# Redesigning an antibody Fv against a Halomonas DUF2835 domain-containing protein

The target, a DUF2835 domain-containing protein from Halomonas: MHSIDVILHLSVTECLAYYEGRYDNVRARSVDGRWVVFPAHAVQRVVGHEGVHGVFRITFTDQGRFHHIVPLNRY

The starting Fv, numbered sequentially along each chain: VH: QVQLKQSGPGLVQPGGSLSITCTVSGFSIELQFFHWVRQSPGKGLEWLGVIRLYDLTRYNTPFTSRLSINKDNSKSQVFFKMNSLQSNDTAIYYCAREQSPNSSALGYWGQGTLVTVSA VL: DIQMTQSPVILSVSPGERVSFSCRASQSIGNFLHWYQQRTNGSPRLLIKYASTLESGIPSRFSGSGSGTDFTLSINSVESEDIADYYCQQSYELPWTFGAGTKLELK

The predicted pose of the binder on its target:
Amino acid sequence: MHSIDVILHLSVTECLAYYEGRYDNVRARSVDGRWVVFPAHAVQRVVGHEGVHGVFRITFTDQGRFHHIVPLNRY
Amino acid sequence: QVQLKQSGPGLVQPGGSLSITCTVSGFSIELQFFHWVRQSPGKGLEWLGVIRLYDLTRYNTPFTSRLSINKDNSKSQVFFKMNSLQSNDTAIYYCAREQSPNSSALGYWGQGTLVTVSA
Amino acid sequence: DIQMTQSPVILSVSPGERVSFSCRASQSIGNFLHWYQQRTNGSPRLLIKYASTLESGIPSRFSGSGSGTDFTLSINSVESEDIADYYCQQSYELPWTFGAGTKLELK
């Protein structure tokens, strides 16, 4: 299991584009500036009334497959 | 709607210090990455550094000993400080913001601050 | 550091002509290439992000193409308001680097 902390700052409209299947993946920045790609459906687990805004911990399997996303800070 | 407004132009003596404040309006700065870029006739556009979440900074190697970038999230301000200026530091200094955490293009720029280092 | 090389230094064209700006990276940068316009006494303005994506509010006469090391910005019908300097910039790795620019002028 590997984890990386990413920043998500997506409006409701941007979240809807992922929810409606326009994109399979989300590309987000880690807090230290690296790019991280994970399945777009993970956003649904953390979306709020005004979209998603905060720092989230993403966990991947040792094979690099998405496993889990949890909020660390919401803004 | 996002606007970056920089403090005014400066005249600096050789060996002196430069401080520029970039004031952000329209949005909170906590999740955003702010860069400083300068522009001079000799070197064109030159990237100086970035400040990220948790005040994590990276500086271009030639400036690491004399550059400091800080921010105050509650005031929506980003601060640039550089020491030991010489004549070749004469340039227009810009603050710039990445478009979003999901897009690293520099979508927002301040108006620039002309800094002249007197001979 | 990744060197960004722009050519030509100056483009002189008549209104309505198509122009192309070249940018070459010293190593592959994928599509992490952005184009900026800078008018006299102005700040840089983002035109194209990620090689080919037009920024919101930018006229459709602007377009971008390329990947890896060779990139092109095009204006399909130059207007007088397009007179400016044009810069490419890579965001593939730190330090971020800019090309030296191409000046567009009317004649």
């Amino acid at each position: 299991m590997h984890s990386i902390d990413v920043i998500l700052h997506l409006s409701v409209t941007e979240c809807l584009a992922y929810y409606e299947g326009r994109y399979d993946n989300v590309r987000a920045r880690s807090v230290d500036g690296r790019w991280v790609v994970f399945p777009a459906h993970a956003v649904q687990r953390v979306v709020g009334h005004e979209g998603v805004h905060g720092v989230f911990r993403i966990t991947f399997t040792d094979q690099g497959r998405f496993h889990h996303i949890v909020p660390l800070n919401r803004y | 709607q996002v606007q970056l407004k920089q403090s005014g132009p400066g005249l600096v003596q050789p060996g002196g210090s430069l401080s520029i404040t970039c004031t952000v309006s329209g949005f909170s700065i906590e999740l955003q990455f702010f860069h400083w870029v300068r522009q001079s006739p000799g070197k064109g556009l030159e990237w100086l550094g970035v400040i990220r979440l948790y005040d994590l900074t990276r500086y271009n190697t030639p400036f690491t000993s004399r550059l400091s970038i800080n921010k105050d999230n509650s005031k929506s301000q980003v601060f640039f400080k550089m020491n030991s200026l010489q004549s070749n530091d004469t340039a227009i200094y810009y603050c710039a913001r990445e478009q979003s955490p999901n897009s690293s293009a520099l979508g927002y720029w301040g108006q620039g601050t002309l800094v002249t280092v007197s001979a | 550091d990744i060197q960004m090389t722009q050519s030509p230094v100056i483009l002189s064209v008549s209104p309505g002509e198509r122009v192309s700006f070249s940018c070459r990276a010293s190593q592959s940068i994928g599509n992490f290439l952005h184009w900026y316009q800078q008018r006299t006494n102005g700040s840089p303005r983002l035109l194209i992000k990620y090689a080919s994506t037009l920024e919101s509010g930018i006229p459709s006469r602007f377009s971008g193409s390329g990947s890896g090391t060779d990139f092109t910005l095009s204006i399909n019908s130059v207007e007088s308001e397009d007179i400016a300097d044009y810069y490419c910039q890579q965001s593939y790795e730190l330090p971020w680097t800019f090309g030296a620019g191409t000046k567009l002028e009317l004649k």

All structures and binding changes here are computational predictions, not measurements.

## VH L53N

Problem: Is the VH L53N mutant predicted to bind worse than the starting design?

Solution: Yes, it is worse. In CDR-H2, L53 rests against target I7 and V31, two hydrophobic side chains. With asparagine, the model finds no reliable binding arrangement. A polar amide is probably a poor partner for this greasy patch.

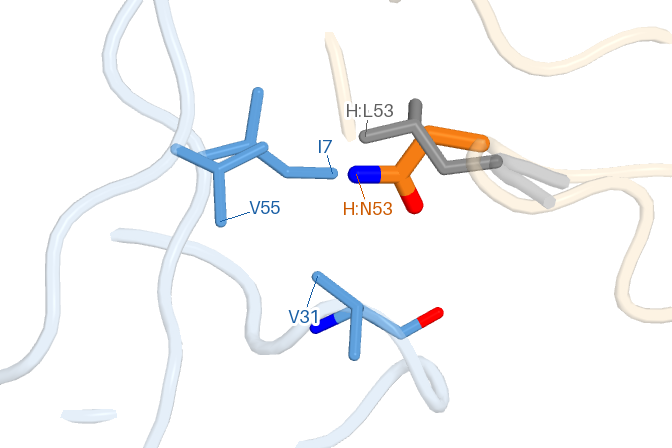
VH L53N laid onto the earlier pose near target I7, V31 and V55, with the old side chain gray, the new one orange and target residues blue. Here and below, any dashes link polar atoms that lie close in one sampled model; the text follows the consensus of the predictions, so the two can differ.

## VH R52Y

Problem: Does VH R52Y reduce predicted affinity for the target?

Solution: No, affinity seems to increase greatly. R52 in CDR-H2 contacts target D32 and G33 and hydrogen-bonds to the D32 backbone, but its positive charge sits close to target R29. Tyrosine gives up that bond and keeps the packing, while VH L53 gains a backbone-to-backbone hydrogen bond with target V31. Relieving the repulsion while still covering the loop likely explains the gain. This mutant becomes the running best.

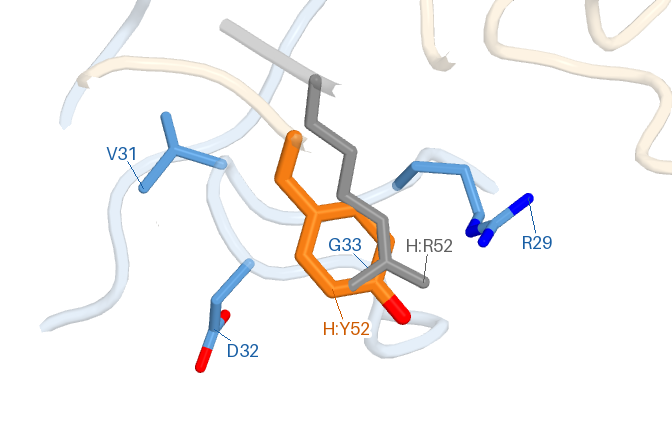
VH R52Y beside target R29, V31, D32 and G33.

## VL F32Y

Problem: Does VL F32Y hurt modelled binding?

Solution: Yes, it hurts badly. F32 in CDR-L1 lies against target R27 and W35. Tyrosine keeps only the W35 contact, and the binder shifts on the target. The added hydroxyl may be hard to accommodate in the original arrangement, so F32 stays.

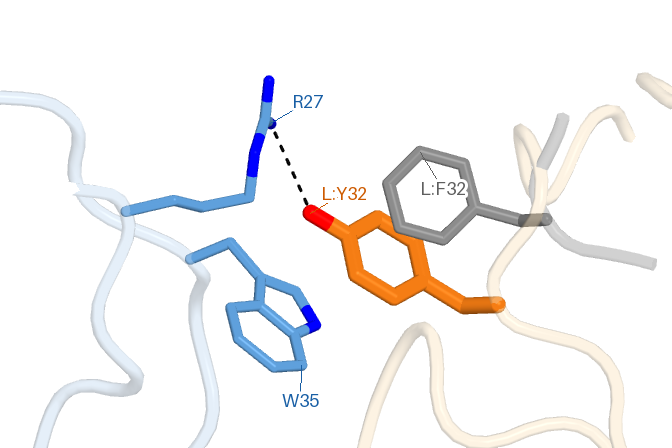
VL F32Y with target R27 and W35.

## VH Y52D

Problem: After VH Y52D, how well is this binder expected to bind?

Solution: Probably far less well than the running best. Y52 covers target D32 and G33, whereas aspartate leaves no dependable pose. A negative charge might seem attractive near target R29, but target D32 is also negative, and the short side chain probably cannot replace the ring's packing.

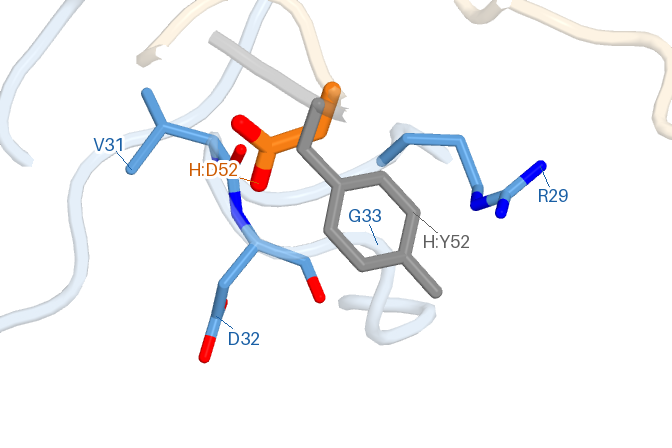
VH Y52D laid onto the earlier pose, with target R29, V31, D32 and G33.

## VH F33H

Problem: Is the VH F33H mutant a worse predicted binder than the running best?

Solution: Yes, much worse. F33 in CDR-H1 spans target I7, R29 and G33, while histidine only grazes R29. The binder moves: VH Y52 and Y54 reach target I7, but VH L31 loses it and VH E30 leaves target Y75. A smaller, more polar ring apparently cannot fill this site.

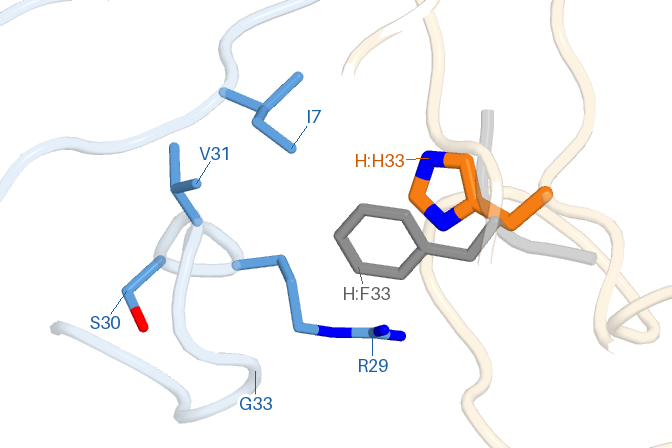
VH F33H among target I7, R29, S30, V31 and G33.

## VH N102Q

Problem: Does VH N102Q lower the binder's computed affinity?

Solution: No, affinity seems to increase. In the running best, N102 of CDR-H3 only brushes target H9, L10, R27, A28 and W35. Glutamine hydrogen-bonds to the backbone of target I7 and H9 and nestles against L8 and L10. VH P101 also gains a backbone hydrogen bond with target R29, and VH S104 contacts target W35.

One extra methylene plausibly brings the amide within reach of the strand. N102Q joins R52Y in the running best.

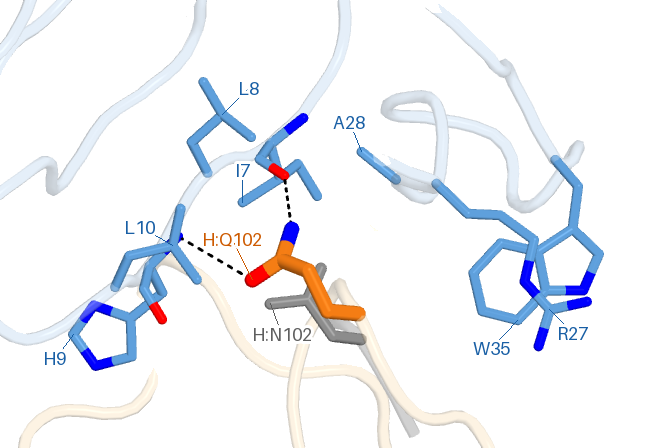
VH N102Q with target I7, L8, H9, L10, R27, A28 and W35.

## VH L53F

Problem: Does VH L53F harm predicted binding?

Solution: Yes, severely. Phenylalanine keeps leucine's contact with target I7 and adds H9 and G54, but loses both the packing and the backbone hydrogen bond with V31. The pose changes, and VH E30 and L31 lose contacts. Hydrophobicity alone seems insufficient, and the ring may be too bulky.

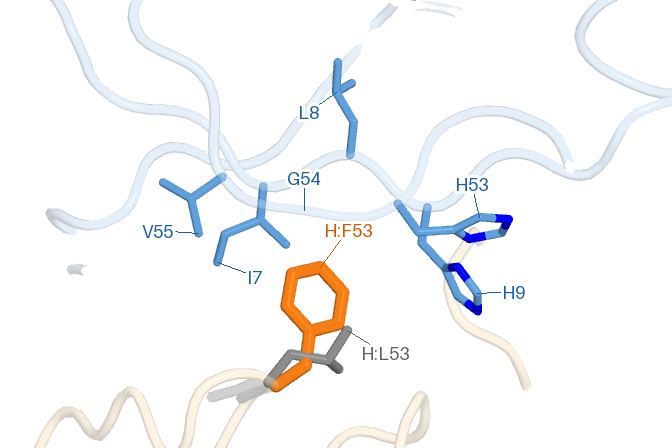
VH L53F, with the old binder laid onto the new pose, near target I7, L8, H9, H53, G54 and V55.

## VH Y54F

Problem: How well is the binder predicted to bind after VH Y54F?

Solution: Probably much less well than before. Y54 in CDR-H2 leans on target V31. Phenylalanine instead meets target N73, R74 and Y75 in a shifted pose, where VH L31 loses target I7 and VH F33 loses target R29. Y54 has no identified hydrogen bond, so its contacts do not explain why removing the hydroxyl costs so much.

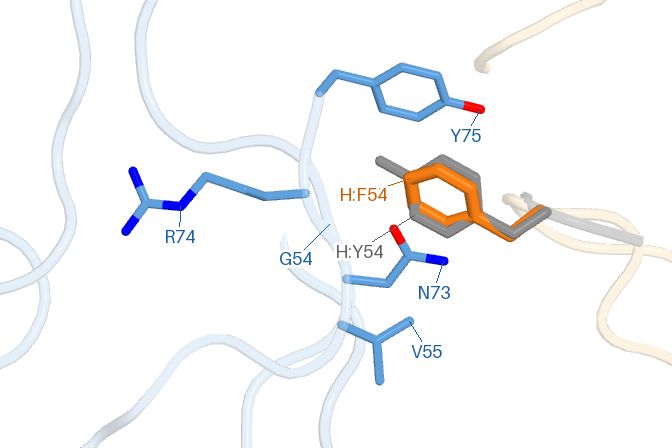
VH Y54F, with the old binder laid onto the new pose, near target G54, V55, N73, R74 and Y75.

## VH I29M

Problem: Is the VH I29M mutant computed to bind worse than the running best?

Solution: No, it is about equivalent. Neither isoleucine nor methionine makes lasting contact with the target from this spot in CDR-H1. Exchanging hydrophobic residues here apparently matters little, and I29 stays.

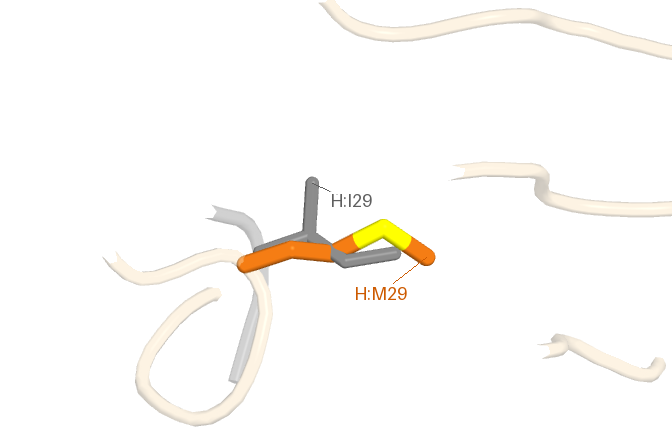
VH I29M, with no target residue close enough to draw.

## VL F32S

Problem: Does VL F32S reduce modelled affinity?

Solution: No, affinity seems steady. Serine gives up the ring's contacts with target R27 and W35, but VL Y50 gains a hydrogen bond to R27, which may compensate. Set beside F32Y, this suggests that losing the ring is easier to tolerate than extending it. The running best keeps F32.

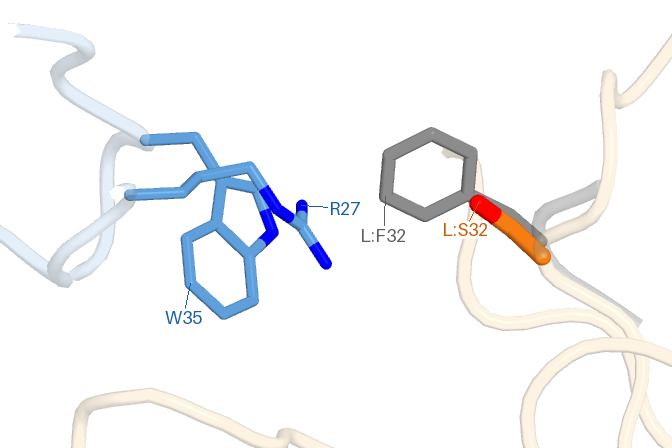
VL F32S with target R27 and W35.

## VH Y54R

Problem: Does VH Y54R hurt predicted binding?

Solution: No, binding is essentially unchanged. Arginine preserves tyrosine's contact with target V31 and adds packing and a salt bridge with target D5. Exposed salt bridges often add little, since both charges already interact well with water. Given Y54F, this position may prefer a long side chain with a polar tip. Y54 stays.

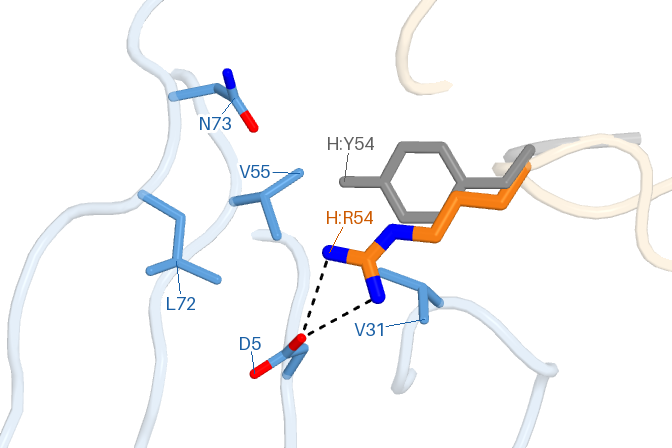
VH Y54R near target D5, V31, V55, L72 and N73.

## VH L53Y

Problem: After VH L53Y, how well is this binder expected to bind?

Solution: Probably far less well than before. Tyrosine touches target I7 and G54 and hydrogen-bonds to H9, but abandons leucine's hold on V31. As with phenylalanine, the binder is displaced and VH E30 and L31 lose contacts. The new hydrogen bond apparently cannot make up for a poor fit.

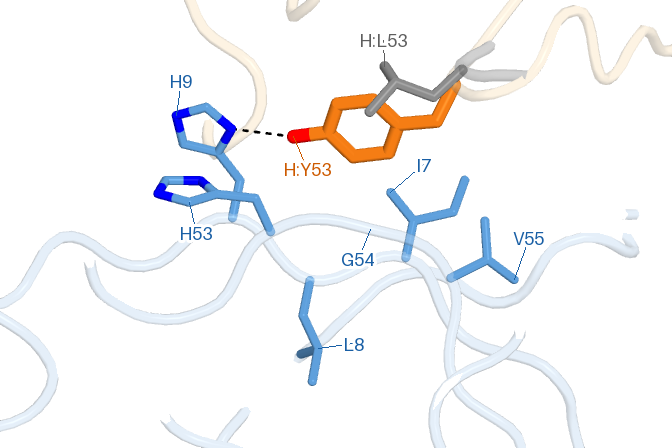
VH L53Y, with the old binder laid onto the new pose, near target I7, L8, H9, H53, G54 and V55.

## VH F27K

Problem: Is the VH F27K mutant predicted to bind worse than the running best?

Solution: No, it is roughly equivalent. F27 in CDR-H1 makes only glancing contact with target H9, and lysine makes none that persists. Even this drastic replacement seems to have little interface to disturb. It is not carried forward.

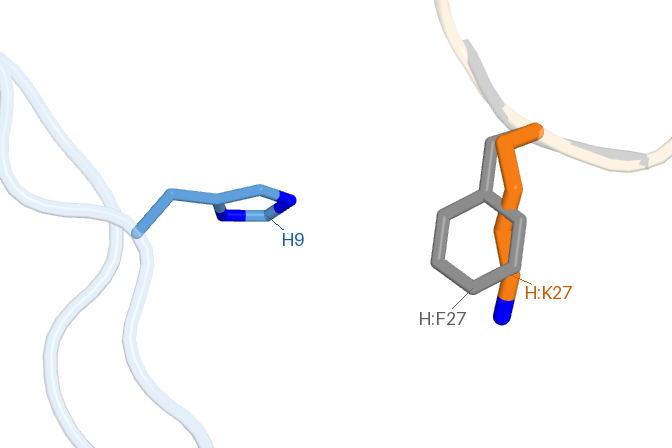
VH F27K near target H9.

## VH P101L

Problem: Does VH P101L reduce computed affinity?

Solution: Yes, affinity seems to decrease. P101 in CDR-H3 sits against target I7 and H9, and its backbone hydrogen-bonds to that of R29. Leucine retains only the I7 contact, and neighboring VH Q102 loses its bond to target I7 and its packing on L8. Proline's constrained backbone probably holds the loop in shape for both residues.

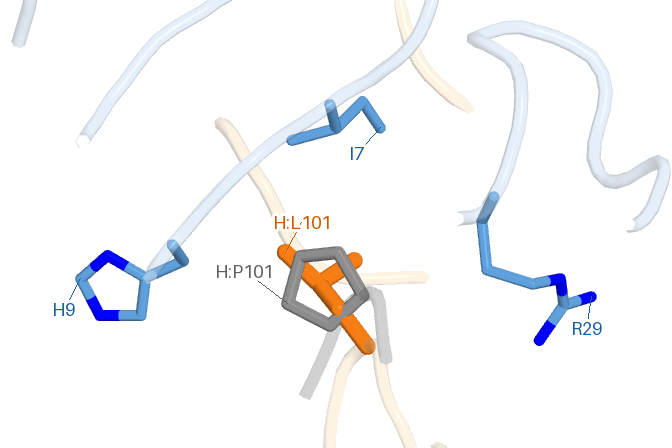
VH P101L with target I7, H9 and R29.

## VH L53M

Problem: Does VH L53M hurt modelled binding?

Solution: Yes, considerably. Methionine still touches target I7, but the packing and backbone hydrogen bond with V31 disappear. Since a polar residue, two aromatics and now a flexible hydrophobic chain all fall short, leucine's compact, branched shape seems to matter.

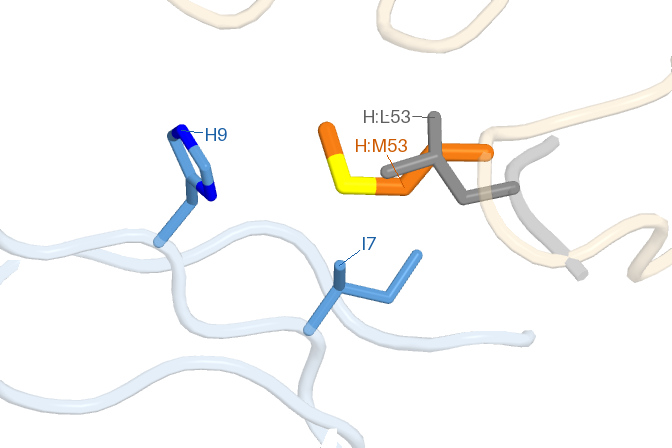
VH L53M, with the old binder laid onto the new pose, near target I7 and H9.

## VH F33S

Problem: What does the model expect of binding after VH F33S?

Solution: Probably much weaker binding than before. Without the ring that contacts target I7, R29 and G33, no trustworthy pose emerges. Together with F33H, this points to a need for a large, nonpolar side chain.

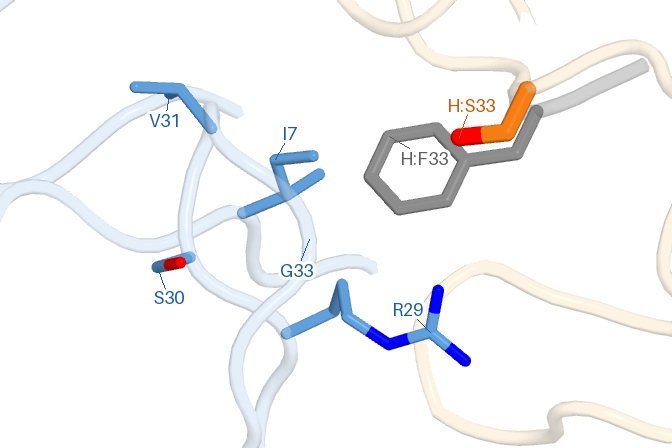
VH F33S with target I7, R29, S30, V31 and G33.

## VH Y52F

Problem: Is the VH Y52F mutant a worse predicted binder than the running best?

Solution: No, it is about the same. Phenylalanine covers target D32 and G33 as tyrosine does, and VL Y50 picks up a contact with target R27. The hydroxyl looks dispensable, suggesting that the uncharged ring is what beats arginine and aspartate. Y52 stays.

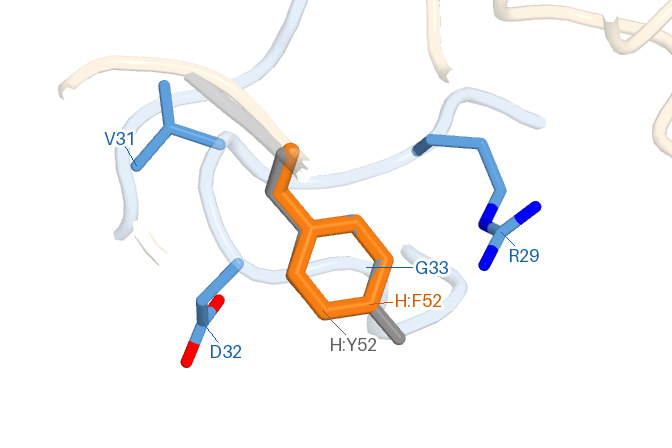
VH Y52F beside target R29, V31, D32 and G33.

## VH Q32Y

Problem: Does VH Q32Y lower predicted affinity?

Solution: No, affinity seems to increase. In the running best, Q32 of CDR-H1 scarcely reaches target H9. Tyrosine both packs against that histidine and hydrogen-bonds to it, so a broad ring with a polar tip likely turns a marginal contact into a useful one. The replacement is kept.

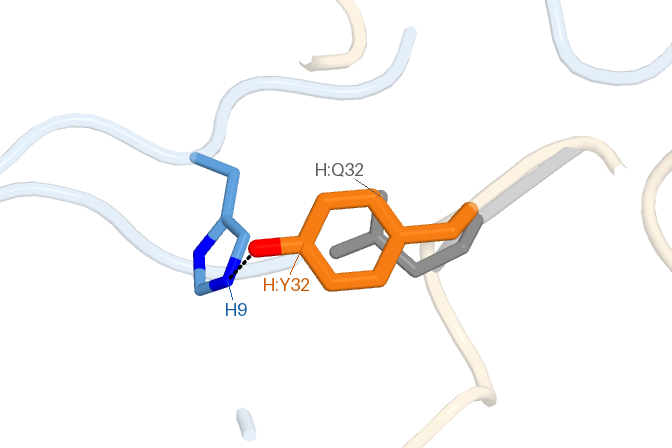
VH Q32Y with target H9.

## The final design

The best design overall carries VH Q32Y+R52Y+N102Q, with VL unchanged. It is predicted to bind far better than the start, and its interface is modelled with confidence.

Its sequence: VH: QVQLKQSGPGLVQPGGSLSITCTVSGFSIELYFFHWVRQSPGKGLEWLGVIYLYDLTRYNTPFTSRLSINKDNSKSQVFFKMNSLQSNDTAIYYCAREQSPQSSALGYWGQGTLVTVSA VL: DIQMTQSPVILSVSPGERVSFSCRASQSIGNFLHWYQQRTNGSPRLLIKYASTLESGIPSRFSGSGSGTDFTLSINSVESEDIADYYCQQSYELPWTFGAGTKLELK

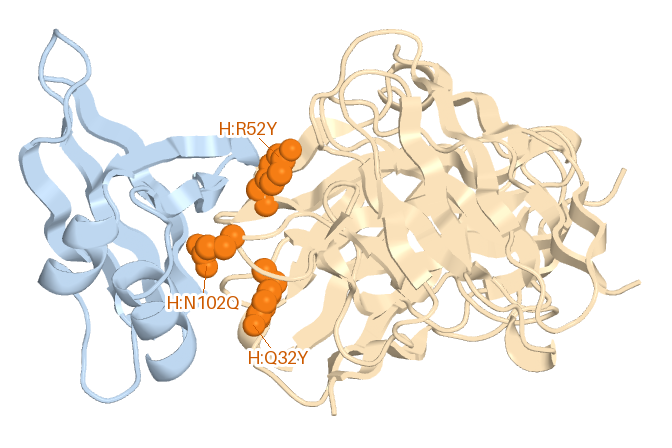
The final complex, with the target pale blue, the binder pale orange and side chains that differ from the start as orange spheres.

## What this target wants

The predictions favor a closely fitted hydrophobic center around target I7. VH F33 supplies a large nonpolar ring, VH L53 bridges target I7 and V31, and VH L31 adds packing. They disfavor smaller polar residues at VH 33 and every tested alternative to leucine at VH 53.

Over target D32 and G33, they favor an uncharged aromatic at VH 52, either tyrosine or phenylalanine, over either charge tested. Nearby target R29 already has a salt-bridge partner in VH E98.

Along the target strand from I7 to L10, they favor tyrosine at VH 32 to engage H9, proline at VH 101 to shape the loop, and glutamine at VH 102 to reach the backbone.

Elsewhere, the model accepts tyrosine or arginine at VH 54 and phenylalanine or serine at VL 32, while the replacements tried at VH 27 and 29 change little. Its results argue against VH Y54F and VL F32Y, where a single hydroxyl is enough to shift the predicted pose.